Reshaping a nanobody against a nuclear transport factor 2 family protein

The nanobody covers a largely hydrophobic surface of its target, a nuclear transport factor 2 family protein, formed by several strands, a flanking helix and a short loop. All structures and binding outcomes here are computed, with no affinity measurements behind them.

Target sequence: MEASAKKLFERYERFFNTSLKGDMNAEEIGSLYASDFITASPAGVMTGKNDDNLKEAMTKAYERYRVIGTEGIRIRDIRISAIDDHHCIAHVSWTANFTRKGQSNVAIDFDVHYFVQTLDGEPKVFGWVSGDEQALLKEHGIA

Starting nanobody: DVQLVESGGGLVQPGGSLRLSCAASESIFRSGVMAWYRQGPGEQRELVAVIPLFGPPMYADSVKGRFTISRDNAKNMVYLLMSNLRPEDTAVYYCNRSPNAPWGQGTQVTVSS

Here is the predicted structure of the unmutated complex.
């Protein structure tokens, strides 16, 4: 289960970076997320479905990432907290890199904590908690 | 000096569209996630849409497919594009990073039936 969860986020990393360079592969989304999911952040809690609205929202997100000069993301670390034979929390540390017109390359570090269910050997994200906002502030010289 | 300034509200017919804008101080904006909330007459404020720095935006079921949240990090702006508006969308709309942070004045959206 730990190895399959780590491979899930390696697939997400590749999916993100491929999607920046070309059209997003909508079928890949079905392999990454459960049919239903819950998200939380300091703003509140939201629910969602792995449906056409999610695919559209992600397509628009990648358009935005390209416009702001995103070069890619990379995994810095993955730490797994096991819950039972089918469930874990994956604590993923990401770095996003940007090149903006007239500016130096910028790196933003952020953490996301994902809830992962593995049934029949197929890991899927069914929820997540964003993100270490203090790390973002430090990287941008705000905090 | 931390300020949130919402704008772009108004009176619109059902089926119409509006784009709301949120100007936030750099310190608020760079703290990460931004969101839109709304409060209708006699109702509690509810979370409408959330946009993290990275990751998909998320929407309340009541607005999914009709509203689009976006952000412009270079300008410290958050937007809410509202399409196919309904009378039940009538509310004061607020942007914020968290319900525990100070609120702006909001912007009134009225959808006449």
């Amino acid at each position: 289960m730990e190895a399959s969860a780590k491979k899930l986020f390696e697939r997400y990393e590749r999916f993100f970076n491929t999607s920046l360079k070309g059209d997003m592969n909508a079928e890949e989304i079905g392999s990454l997320y459960a049919s239903d999911f819950i998200t939380a952040s300091p703003a509140g809690v939201m629910t969602g479905k792995n449906d056409d609205n999610l695919k559209e929202a992600m397509t628009k997100a990648y358009e935005r990432y390209r416009v702001i000069g995103t070069e890619g993301i990379r995994i810095r670390d993955i730490r797994i907290s096991a819950i039972d034979d089918h469930h874990c929390i994956a604590h993923v540390s990401w770095t996003a890199n940007f090149t903006r017109k007239g500016q130096s390359n910028v790196a933003i570090d952020f953490d996301v904590h994902y809830f992962v269910q593995t049934l029949d050997g197929e890991p899927k994200v069914f929820g997540w908690v964003s993100g270490d906002e203090q790390a973002l502030l430090k990287e941008h010289g705000i905090a | 000096d931390v300020q949130l300034v919402e704008s772009g509200g108004g009176l619109v017919q059902p089926g119409g569209s509006l784009r709301l804008s949120c100007a936030a101080s750099e310190s608020i904006f760079r703290s990460g996630v931004m969101a839109w909330y709304r409060q209708g007459p006699g109702e509690q404020r509810e979370l409408v849409a959330v946009i993290p720095l990275f990751g998909p935006p998320m929407y309340a079921d009541s607005v999914k497919g009709r509203f689009t949240i976006s952000r412009d990090n270079a300008k410290n702006m958050v937007y809410l594009l509202m399409s196919n508006l309904r009378p039940e969308d009538t509310a004061v709309y607020y942007c914020n990073r968290s319900p525990n942070a100070p609120w702006g004045q909001g912007t009134q959206v009225t959808v006449s039936s």

Residues are numbered sequentially along each chain, without an antibody numbering scheme. Every replacement is in the binder, and each mutant is compared with the baseline, the best design so far.

1. What does G55V/S98M do, given that Gly55 in CDR2 hydrogen-bonds through its backbone to target Tyr65, and Ser98 in CDR3 to the backbone of target Pro42? The pair is predicted to destabilize the complex greatly. No reliable binding pose emerges. Valine may crowd a site suited to glycine, though the replacements are not separated.

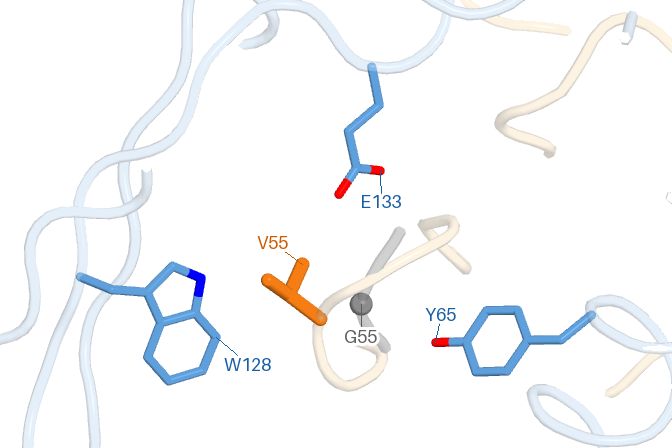
G55V near target Tyr65, Trp128 and Glu133, with the old side chain gray, the new one orange and target residues blue. Dashes in these pictures mark polar contacts in a single prediction; the description keeps to bonds found in a majority of the models.

2. Gly32 in CDR1 has no consistent partner, while Pro99 rests on target Ala43. How does G32I/P99N fare? The prediction is essentially level, so the baseline stays. Ile32 reaches target Phe110 and Glu133, Asn99 makes a backbone bond to target Pro42, and binder Phe54 adds target Phe16 and Thr70. Extra contacts need not mean a gain.

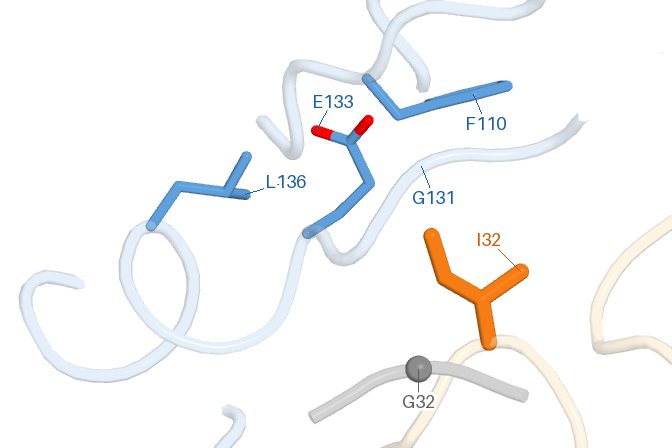
G32I with target Phe110, Gly131, Glu133 and Leu136.

3. Is there room for A35L, where the CDR1 alanine only grazes target Ala43? This mutant is a far poorer predicted binder, with no dependable pose. Leucine may disturb the nanobody's own packing or crowd the target loop.

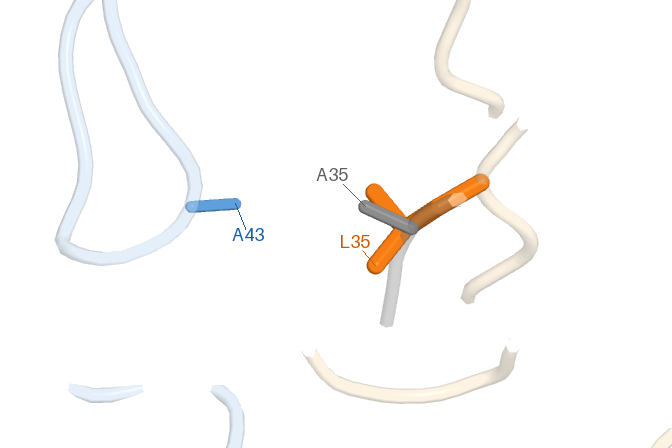
A35L beside target Ala43.

4. Pro56 in CDR2 lies against target Leu54 and Met58. What follows from P56D? It comes out far behind in the prediction and cannot be placed with confidence. A charge probably suits these hydrophobic neighbors badly, and the loop also loses proline's rigidity.

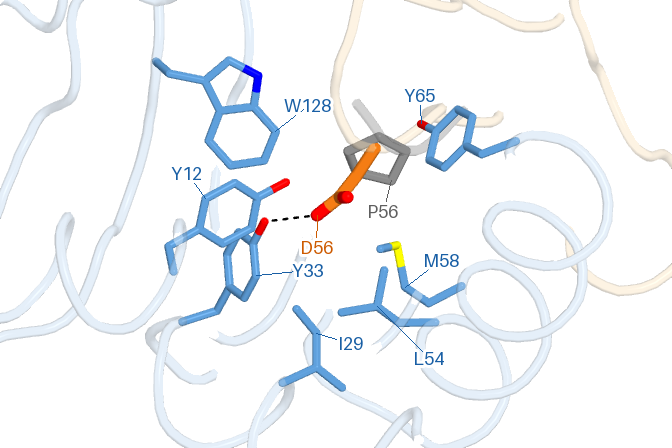
P56D among target residues including Leu54, Met58 and Trp128.

5. What about G32Y/P52R, which replaces the unpartnered Gly32 and a CDR2 proline that brushes target Arg64? The pair is predicted to stabilize the complex greatly and becomes the baseline. Tyr32 meets target Phe110, Ser130 and Ala135, Arg52 lies against target Trp128, and binder Phe54 again adds target Phe16 and Thr70. The larger side chains plausibly fill empty space, but neither can take sole credit.

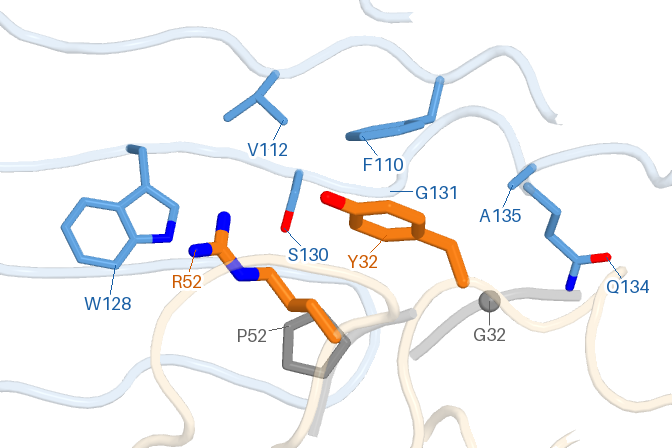
G32Y/P52R with target residues including Phe110, Trp128, Ser130 and Ala135.

6. Gly55 and Ser98 still bond to target Tyr65 and Pro42. How does this baseline take G55L/S98L? The mutant falls far behind in the prediction, without a credible pose. As with valine, bulk at position 55 is a suspect, although position 98 changes too.

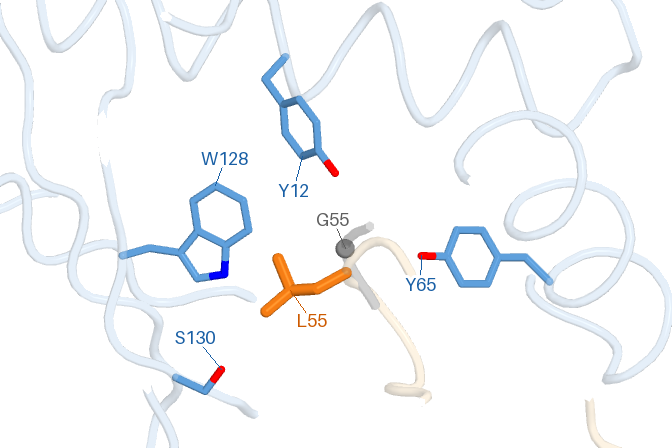
G55L with target Tyr12, Tyr65, Trp128 and Ser130.

7. Arg30 in CDR1 skims target Ala135 and Leu136, and Arg97 in CDR3 bonds backbone to backbone with target Ala43. What does R30L/R97S bring? It is a poorer predicted binder. Ser97 keeps the bond and Leu30 finds target Phe98, but binder Tyr32 leaves target Phe110. That loss may matter, as may removing two positive charges near an acidic stretch of the target.

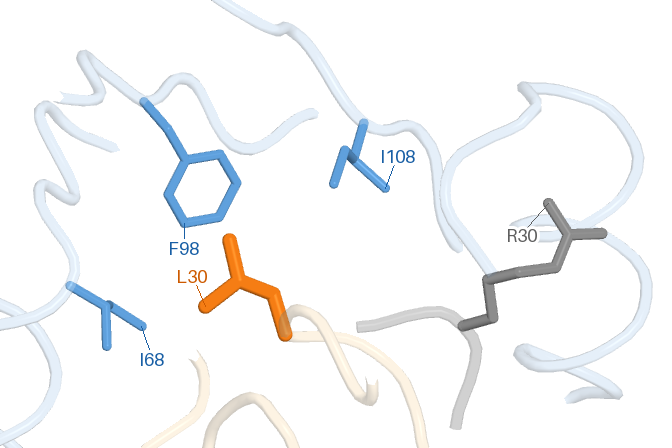
R30L with target Ile68, Phe98 and Ile108, the old binder overlaid on the new pose.

8. How does CDR2 respond to P56K/P57A, when Pro56 touches target Leu54, Met58 and Trp128, and Pro57 touches target Ala57? A large destabilization is predicted, and no trustworthy pose results. Lysine, like aspartate, may be ill suited to the hydrophobic site at 56, though two prolines are lost at once.

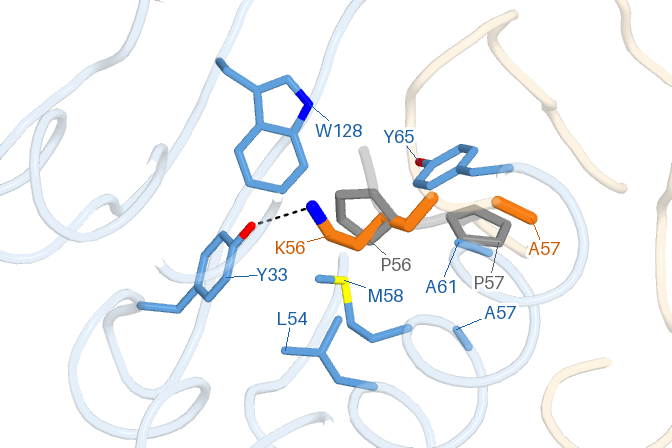
P56K/P57A with target residues including Leu54, Ala57, Met58 and Trp128.

9. And P57A alone, removing only the proline that rests on target Ala57? It comes out ahead in the prediction and becomes the baseline. The alanine makes little contact, but binder Pro56 trades target Trp128 for Ala57, and binder Gly55 gains a backbone bond to target Arg64. The loop probably settles more freely, and Lys56 now looks like the previous mutant's problem.

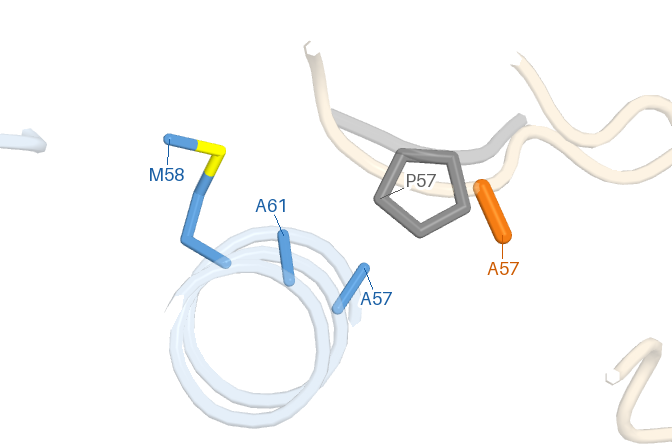
P57A near target Ala57, Met58 and Ala61.

10. Ser31 in CDR1 grazes target Leu137, while Arg52 now hydrogen-bonds to target Ala40 and Arg64. What does S31I/R52K do? This better predicted binder is carried forward. Lys52 keeps the backbone bond to Arg64 and gains a bond to target Ser130 in place of Ala40, while Ile31 only brushes target Leu136. Lysine may fit more neatly, but its share is not isolated.

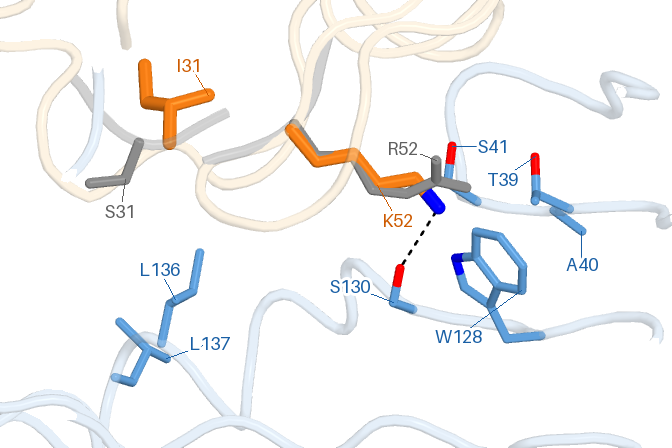
S31I/R52K with target residues including Ala40, Ser130, Leu136 and Leu137.

11. What happens with V50H/S98W, where Val50 in CDR2 sits on target Met46 and Ser98 bonds to target Pro42? The prediction puts it far behind. His50 leaves Met46, and Trp98 touches Pro42 without the bond. Binder Phe29 and Tyr32 lose target Phe98, Ile108 and Phe110, suggesting a shift that new framework bonds to target Thr47 cannot offset.

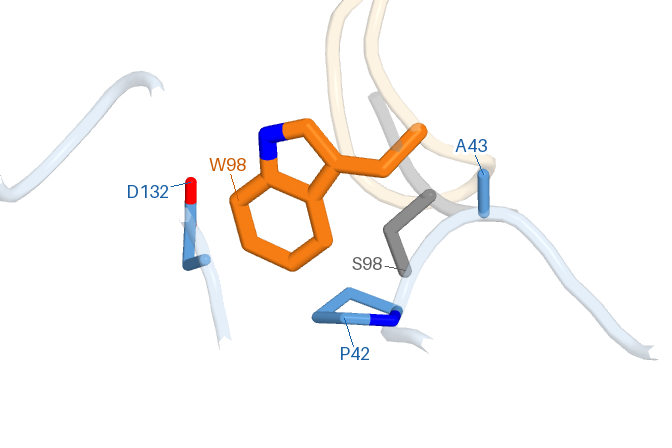
S98W with target Pro42, Ala43 and Asp132.

12. In CDR2, Leu53 lightly touches target residues including Ile108, and Phe54 nestles among target Phe16, Tyr65, Thr70, Ala96, Phe98 and Phe110. Does L53M/F54Y change matters? Predicted binding is about the same, and the baseline stands. Met53 settles on Ile108, while Tyr54 bonds to Thr70 but loses Phe98. The pocket appears to accept either ring.

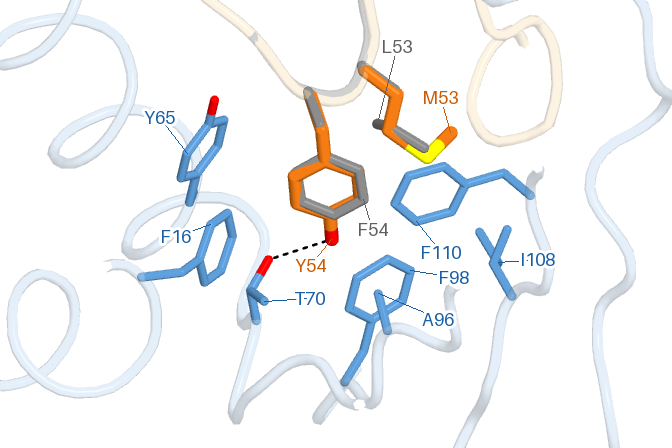
L53M/F54Y with target residues including Thr70, Phe98 and Ile108.

13. What of V33M/F54V, which alters that same phenylalanine and a CDR1 valine resting on target Ser41? It is predicted to destabilize the complex severely. Met33 gains target Pro42, Ala43 and Glu133, but Val54 retains only target Phe16 and Phe110, and binder Ser98 loses its bond. An underfilled pocket is the likeliest cause, though methionine may contribute.

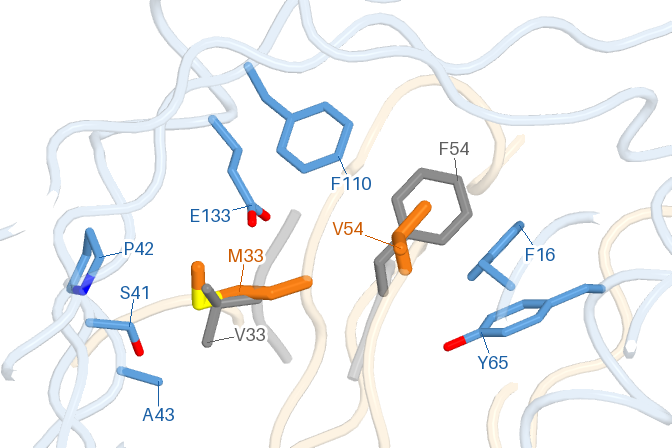
V33M/F54V with target residues including Phe16, Ser41, Phe110 and Glu133.

14. Val33 and Pro99 lie on target Ser41 and Ala43, respectively. Where does V33E/P99I land? It comes out behind in the prediction. Glu33 bonds to both residues and the Ile99 backbone to target Pro42, while binder Ser98 loses its bond. The new bonds may not repay the cost of burying a charge.

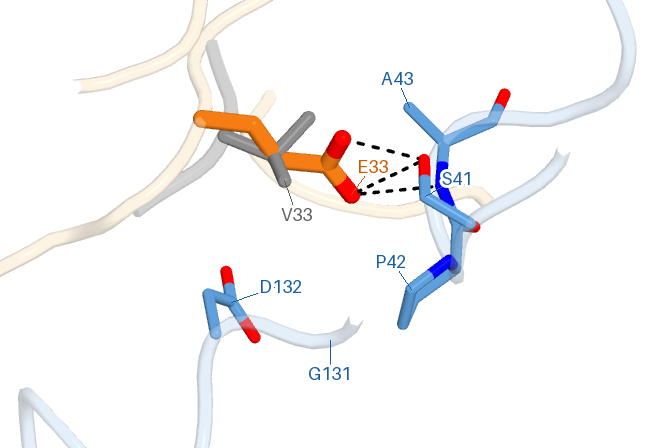
V33E with target residues including Ser41, Pro42 and Ala43.

15. Met58 in CDR2 spans target Phe37, Met46 and Thr47, and Ser98 bonds to target Pro42. What results from M58S/S98M? The mutant is a poorer predicted binder. Ser58 reaches only Met46, and Met98 touches Pro42 without bonding. Lost hydrophobic cover is a plausible cause, but either replacement could be responsible.

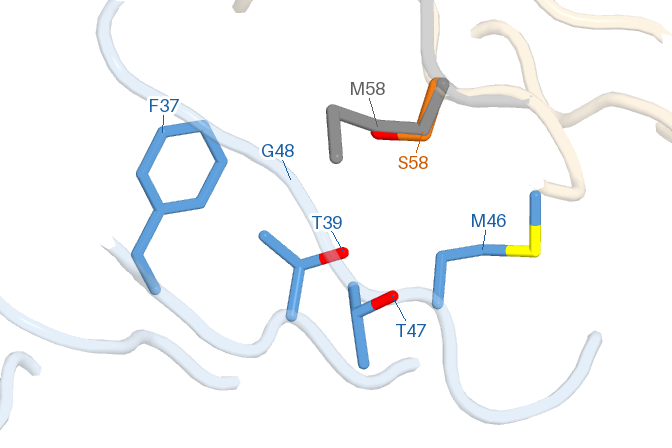
M58S with target residues including Phe37, Met46 and Thr47.

16. How does S98A fare, removing the hydroxyl that bonds to target Pro42? The prediction hardly moves, so serine stays. Ala98 still touches Pro42, and binder Lys52 gains a bond to target Ala40. The serine's bond seems dispensable, so its loss alone probably does not explain the earlier setbacks.

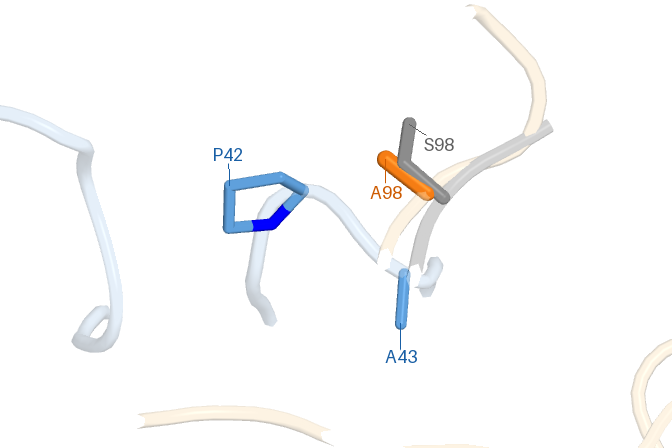
S98A beside target Pro42 and Ala43.

The best design comes from mutant 10 and carries S31I/G32Y/P52K/P57A. It is a far better predicted binder than the start, with a confidently modelled interface.

Final nanobody: DVQLVESGGGLVQPGGSLRLSCAASESIFRIYVMAWYRQGPGEQRELVAVIKLFGPAMYADSVKGRFTISRDNAKNMVYLLMSNLRPEDTAVYYCNRSPNAPWGQGTQVTVSS

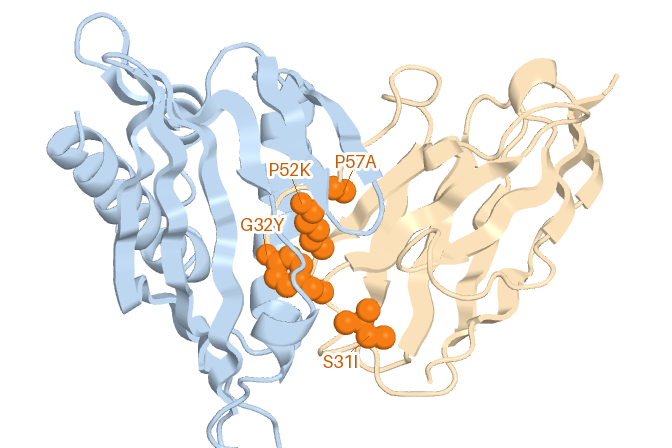
The final complex, with the target pale blue, the binder pale orange and side chains that differ from the start as orange spheres.

The predictions favor an aromatic ring at binder position 54, filling the pocket around target Phe16, Tyr65 and Phe110. Beside it, they favor Gly55 bonding to target Arg64 and Tyr65, Pro56 against the hydrophobic face of the helix, and alanine over proline at 57. The best design also puts Tyr32 on target Phe110, Lys52 by target Ser130, and hydrophobic Val50 and Met58 over target Met46, while its Arg30 and Arg97 form salt bridges with target Glu139 and Glu133. Support for most of these choices comes from paired replacements and is less certain.

The predictions argue against leucine at binder position 35 and charge at 56. More tentatively, they disfavor bulk at 55, larger side chains at 33 and 98, and smaller ones at 54 and 58. Keeping the hydrophobic surface snugly covered appears to matter more than adding hydrogen bonds.